A tryptophan in a surface loop was the most distinctive residue of the site on the target, a polymerase nucleotidyl transferase domain-containing protein from Selenomonadaceae. The binder was a helical miniprotein of 65 residues.

Target sequence: MATWGTFAKPYQNITRIFPTQQADVGRMIDVCRDNPNIKKIVIFGSSVTPLCNPWSDIDIYFEMLEPPKRYPSIGSHTAVFDKWDNFSVDEALKREIDETGVTVYERQEKEIA

Starting binder: MNEYEKVVFENADYIARQMIKKIRKLGLSKKEAYELMNKLVKLYRKYFPKEISEKIEKEMEKALQ

Modelled complex:
């Protein structure tokens, strides 16, 4: 399985993420770690392919316990995240995520408050 | 060059054209467009081997003309 170098902290599967986007993905993981509604984060789309570029949107899928009122955010000076969750995706998109997505965060039992 | 870097090199023309297409949609002056292109090239120099960053730069310059 091909990987990039590491350009952020060594988050789960971070070497699968396009180099210029690893830092922003890492910041999102850090924000979400403190949110008990978030069980899992999956990156998909161009960010997990070699054909990505620095300006590509980052397609991100949140697995949540309850439907969100608001998605997690990391601020305004970063790549644009295109955000999806398990309550709102249609079947076709869910298949794409399941078939091509890269899990970068999974909550462990001892992390649940 | 790993497998991912090889794909970038082999598809540098496509990748460059996608970035230039986005630059053109911004409606910038020629000077502003070149400045933005150079910022993208700088990112490639930072994160990718010289062979790839040089190829991307050449293809972007070609596409912007």
């Amino acid at each position: 399985m091909a990987t990039w170098g590491t350009f952020a902290k060594p988050y789960q599967n971070i070497t699968r993420i396009f180099p210029t986007q690893q830092a922003d993905v890492g910041r999102m993981i850090d924000v979400c770690r403190d949110n008990p509604n978030i069980k899992k984060i999956v990156i998909f789309g161009s960010s997990v392919t070699p054909l990505c570029n620095p300006w590509s949107d980052i397609d991100i899928y949140f697995e949540m316990l309850e439907p969100p009122k608001r998605y997690p955010s990391i601020g305004s000076h970063t790549a644009v995240f295109d955000k999806w969750d398990n309550f709102s995706v249609d079947e076709a998109l869910k298949r794409e995520i399941d078939e091509t997505g890269v899990t970068v965060y999974e909550r462990q039992e001892k992390e649940i408050a | 060059m790993n497998e991912y870097e090889k794909v970038v090199f082999e598809n540098a023309d496509y990748i460059a054209r996608q970035m230039i297409k986005k630059i053109r949609k911004l409606g910038l002056s020629k000077k502003e467009a070149y400045e933005l292109m150079n910022k993208l090239v700088k990112l490639y120099r930072k994160y990718f081997p010289k062979e790839i960053s040089e190829k991307i730069e050449k293809e972007m310059e070609k596409a912007l003309q």

All structures and outcomes here were computed predictions, untested by experiment.

The binder's first helix ran from target Trp4 along the loop between Pro50 and that tryptophan, Trp55. Its second helix covered target Pro54 and Trp55 and, with the following loop, reached Phe7, Phe18, Pro19 and Thr20. Each mutant was made from and compared with the best design so far, called the template.

## Mutant 1: E5L and V8F

Relative to the starting template, E5L with V8F weakened the predicted association. In the first helix, Leu5 only grazed target Trp4, as Glu5 had. Val8 had nestled against target Trp4 and Pro50, whereas Phe8 merely brushed Pro50, and binder Lys22 lost its hydrogen bond to the target's Trp55 backbone. The ring was perhaps too large for the valine's niche, although neither edit was tested alone.

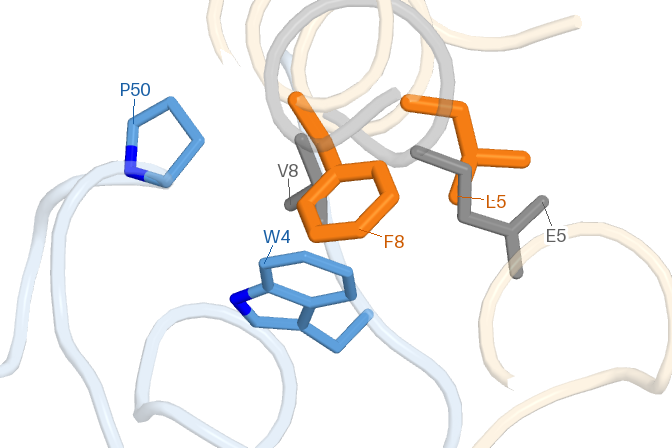
V8F and E5L beside target Trp4 and Pro50, with old side chains gray, new ones orange and target residues blue. Only one of the repeated predictions is pictured each time, with dashes for its possible hydrogen bonds; some don't hold up in repeat predictions, and the text doesn't count them.

## Mutant 2: V7A

Given V7A, the binder was expected to bind about as well as before. Alanine rested on target Pro50 just as valine had, suggesting that the extra methyl groups at this first-helix position added little. The template kept Val7.

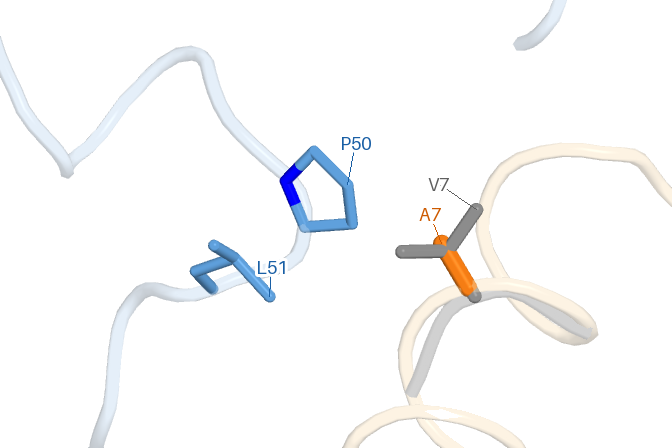
V7A beside target Pro50 and Leu51.

## Mutant 3: Y44L

For Y44L, the modelled interface bound far worse. Tyr44, in the second helix, had lain against target Pro54, and the mutant could not be placed reliably on the target. Aromatic faces pair well with proline rings, an interaction that a branched leucine probably could not reproduce.

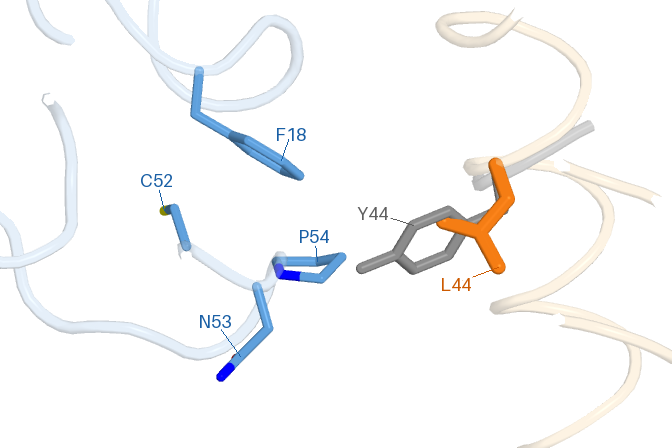
Y44L with target Phe18, Cys52, Asn53 and Pro54.

## Mutant 4: Y4M and I15Y

Engineered into the template, Y4M and I15Y greatly loosened predicted binding. In the first helix, Tyr4 had covered target Ala2, Thr3, Trp4 and Pro50, while Ile15 had met target Leu51. No trustworthy complex emerged, so the loss of a ring at one position could not be separated from added bulk at the other.

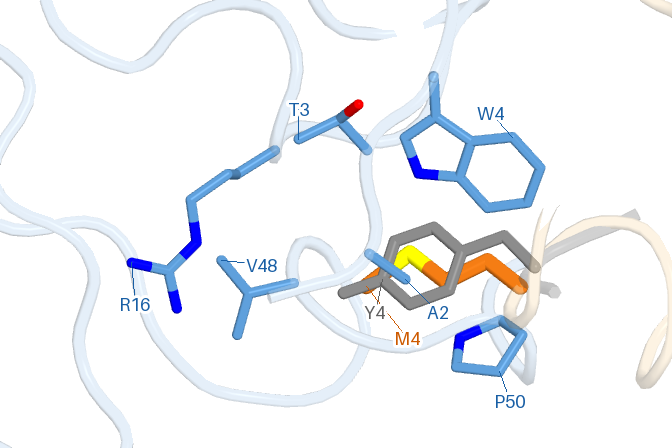
Y4M with target residues including Ala2, Thr3, Trp4 and Pro50.

## Mutant 5: E5Y

The E5Y mutant's predicted affinity rose above the template's. Where Glu5 had scarcely reached target Trp4, Tyr5 settled against it, although binder Glu3 lost touch with target Ala2. An aromatic ring plausibly made a better partner for the indole than a charged carboxylate. This mutant became the template.

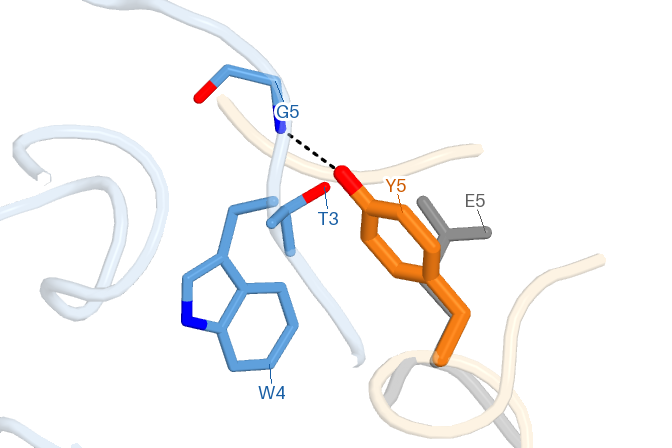
E5Y near target Thr3, Trp4 and Gly5.

## Mutant 6: N11I

For N11I, computed binding was much lower. Asn11, in the first helix, had leaned on target Leu51, and the mutant had no dependable binding arrangement. Isoleucine might seem a natural partner for leucine, but its branched shape may have fitted poorly, or the polar amide may have mattered in a way the contacts did not reveal.

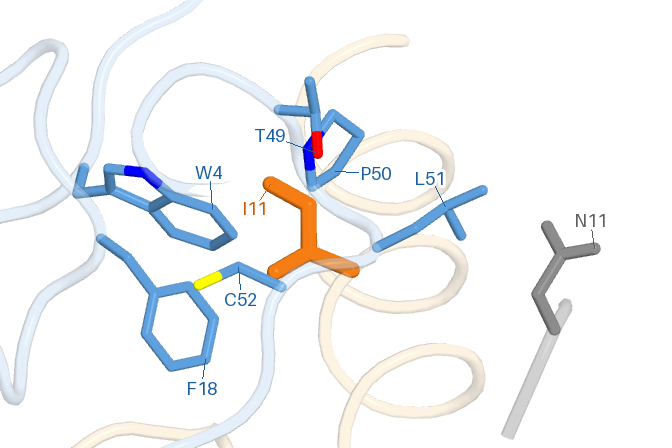
N11I laid onto the template's pose, with target residues including Pro50, Leu51 and Cys52.

## Mutant 7: Y4S and K6R

Relative to the template, Y4S with K6R strengthened the modelled association. Ser4 gave up the tyrosine's contact with target Pro50 but still touched Ala2 and Trp4, and it formed a hydrogen bond to the Thr3 backbone. Binder position 6 made no lasting contact as either lysine or arginine. A short hydroxyl side chain suits exposed loop backbone, but the gain could be assigned only to the pair. Both edits were carried forward.

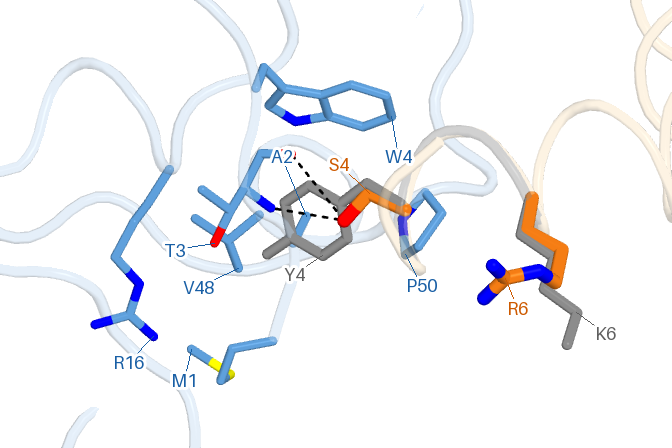
Y4S and K6R with target residues including Ala2, Thr3, Trp4 and Pro50.

## Mutant 8: A33E

Given A33E, the binder was predicted to bind much as before. This second-helix position had no persistent contact with the target as alanine or glutamate, so the new charge apparently found no partner there. The edit was set aside.

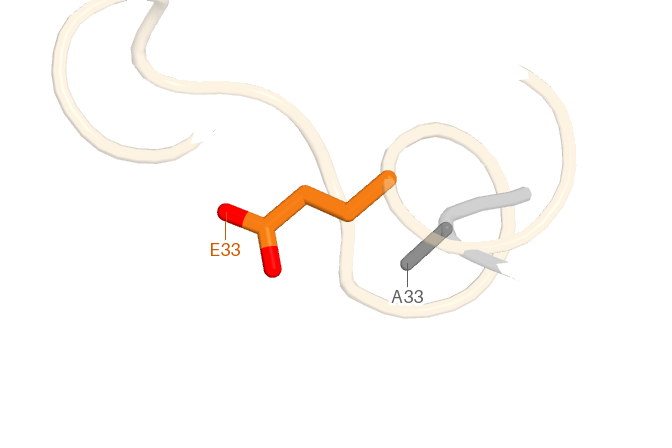
A33E, with no target residue near enough to be drawn.

## Mutant 9: L43A

For L43A, the interface was computed to bind better. Alanine kept the leucine's contact with target Pro54, while binder Leu26 newly reached target Trp55 and binder Tyr44 reached target Phe18. Trimming this second-helix side chain may have let the binder sit closer, bringing other residues into play. The edit joined the template.

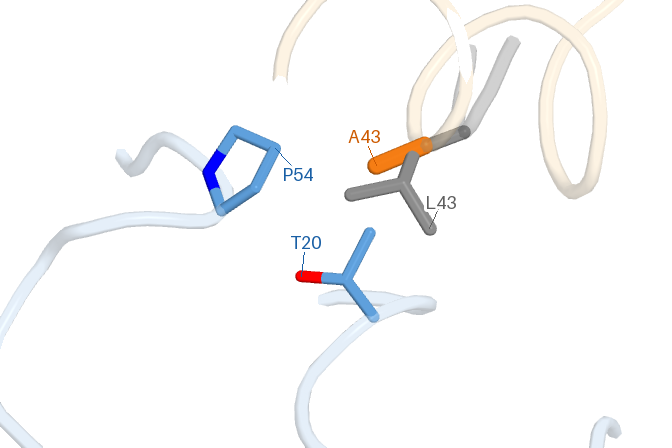
L43A near target Thr20 and Pro54.

## Mutant 10: I15H

Built into the template, I15H sharply loosened predicted binding. His15 retained the isoleucine's contact with target Leu51 and added a hydrogen bond to the Pro50 backbone. However, binder Asn11 parted from target Leu51, and binder Tyr44 from target Phe18. The new bond probably did not repay the lost packing and the cost of drawing a polar ring out of water.

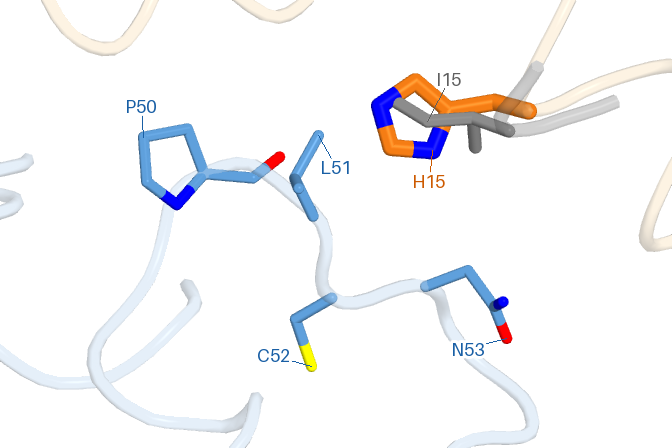
I15H alongside target Pro50, Leu51, Cys52 and Asn53.

## Mutant 11: K22A

The K22A mutant's expected affinity sank far below the template's. Lys22, late in the first helix, had both lain against target Trp55 and hydrogen bonded to its backbone. With alanine, the binder's placement became uncertain, presumably because a methyl group could replace neither the long hydrocarbon stem nor the amino tip.

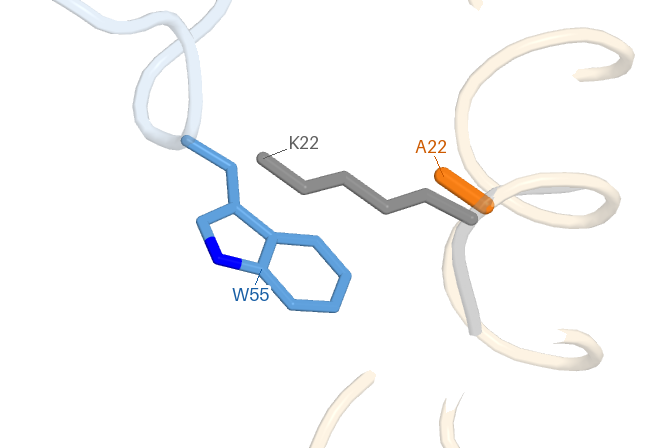
K22A laid onto the template's pose, beside target Trp55.

## Mutant 12: V7A

For V7A, now on the newer template, predicted binding held steady. Alanine again preserved the contact with target Pro50, supporting the idea that a small side chain sufficed there. Val7 was retained.

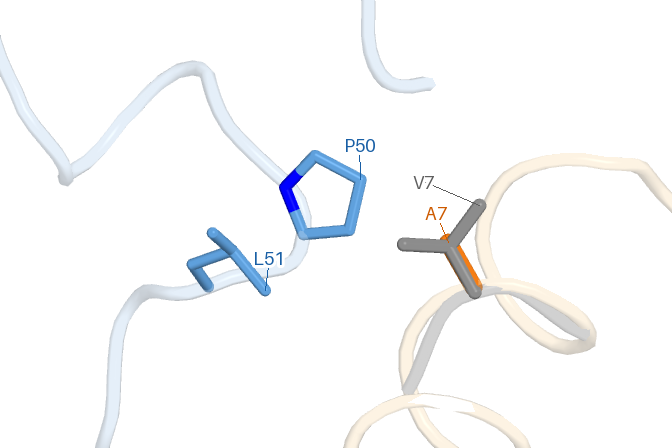
V7A next to target Pro50 and Leu51.

## Mutant 13: L40P

Relative to the template, L40P left the computed association essentially unaltered. Leu40, in the second helix, had touched target Trp55, and Pro40 touched Pro54 as well. Binder Tyr14 gained contact with target Leu51, and binder Met19 met target Trp55 while binder Leu26 left it. Proline usually strains a helix, and the rearranged contacts may have offset that cost. The edit was not kept.

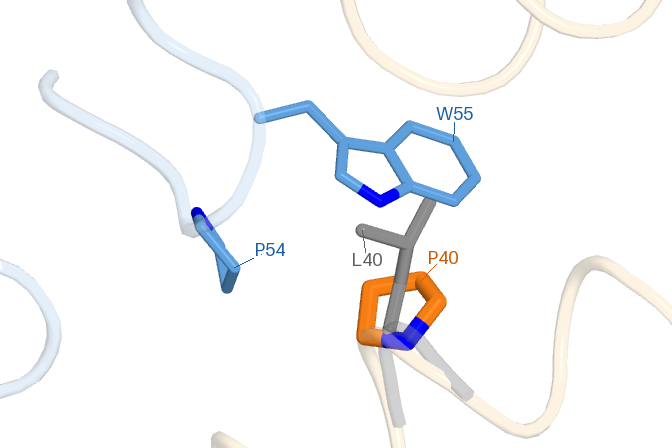
L40P beside target Pro54 and Trp55.

## Mutant 14: Y47F

Given Y47F, the binder was expected to bind about equally well. At the end of the second helix, phenylalanine covered target Phe7, Pro19 and Thr20 as tyrosine had, suggesting that the hydroxyl was dispensable. The template kept Tyr47.

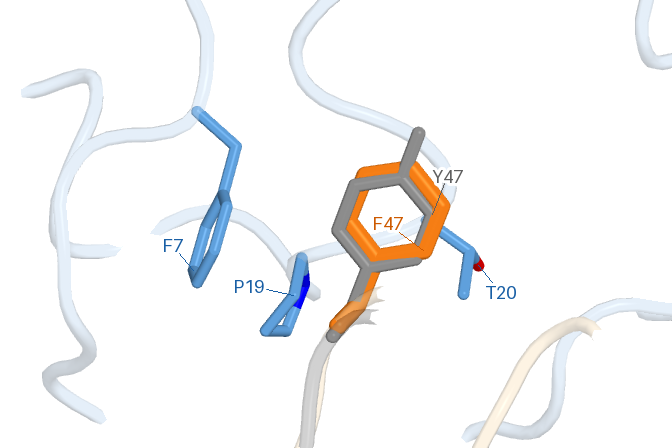
Y47F with target Phe7, Pro19 and Thr20.

## Mutant 15: V7W

For V7W, the predicted interface bound worse. Binder Trp7 extended the valine's contact from target Pro50 onto Leu51, but binder Asn11 lost its hold on that leucine, and Lys22 lost its hydrogen bond to the target's Trp55 backbone. The bulky indole may have nudged the first helix out of position.

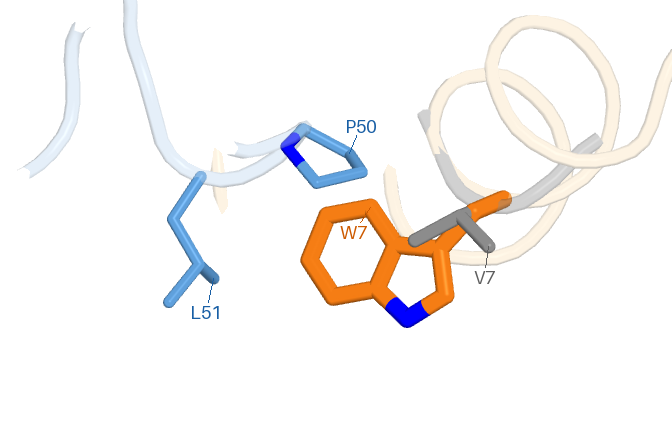
V7W beside target Pro50 and Leu51.

## Mutant 16: I15H and E54D

Engineered into the template, I15H and E54D loosened modelled binding. His15 again touched target Leu51 and bonded to the Pro50 backbone, and binder Tyr44 again lost target Phe18, though binder Asn11 kept its contact. The decline was smaller than with I15H alone, but binder position 54, in the third helix, had no stable target contact with either side chain, leaving its role unexplained.

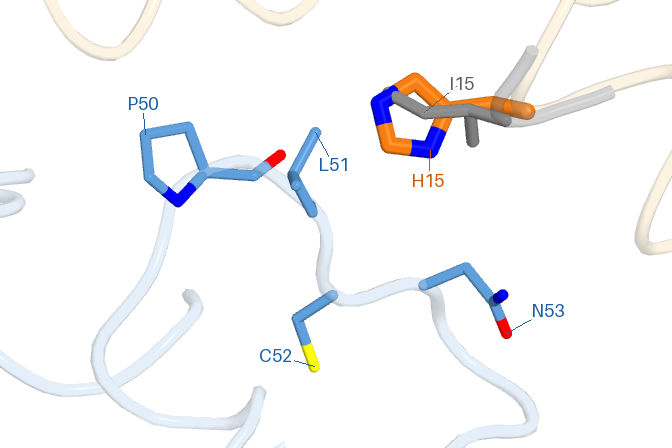
I15H with target Pro50, Leu51, Cys52 and Asn53.

## The final template

The best design overall was mutant 9, which carried Y4S, E5Y, K6R and L43A. It was predicted to bind far better than the starting binder, with a confidently modelled interface.

Final binder: MNESYRVVFENADYIARQMIKKIRKLGLSKKEAYELMNKLVKAYRKYFPKEISEKIEKEMEKALQ

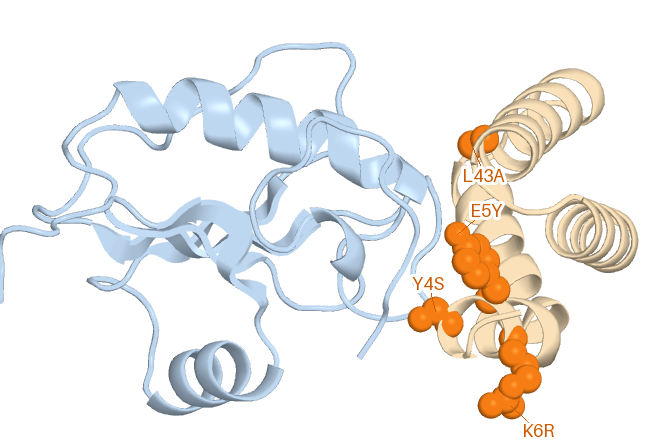
The final complex, with the target pale blue, the binder pale orange and side chains that differ from the start as orange spheres.

The predictions favored a binder that enclosed target Trp55 with aliphatic side chains at positions 23, 26, 36 and 40, together with Lys22, which also bonded to the backbone. At target Pro54, they favored aromatic Tyr44 beside a small Ala43. Either tyrosine or phenylalanine at binder position 47 covered the patch around target Pro19, alongside binder Phe48. Near target Trp4, the preferred binder had an aromatic ring at position 5, a compact Val8, and hydrogen bonds to the target's Thr3 backbone from Asn2 and Ser4, the latter tested only together with Arg6.

Along target Pro50 and Leu51, the predictions favored valine or alanine at binder position 7, with Asn11 and Ile15 left intact. They argued against bulky rings at position 7 and possibly 8, isoleucine at 11, histidine at 15, alanine at 22 and leucine at 44.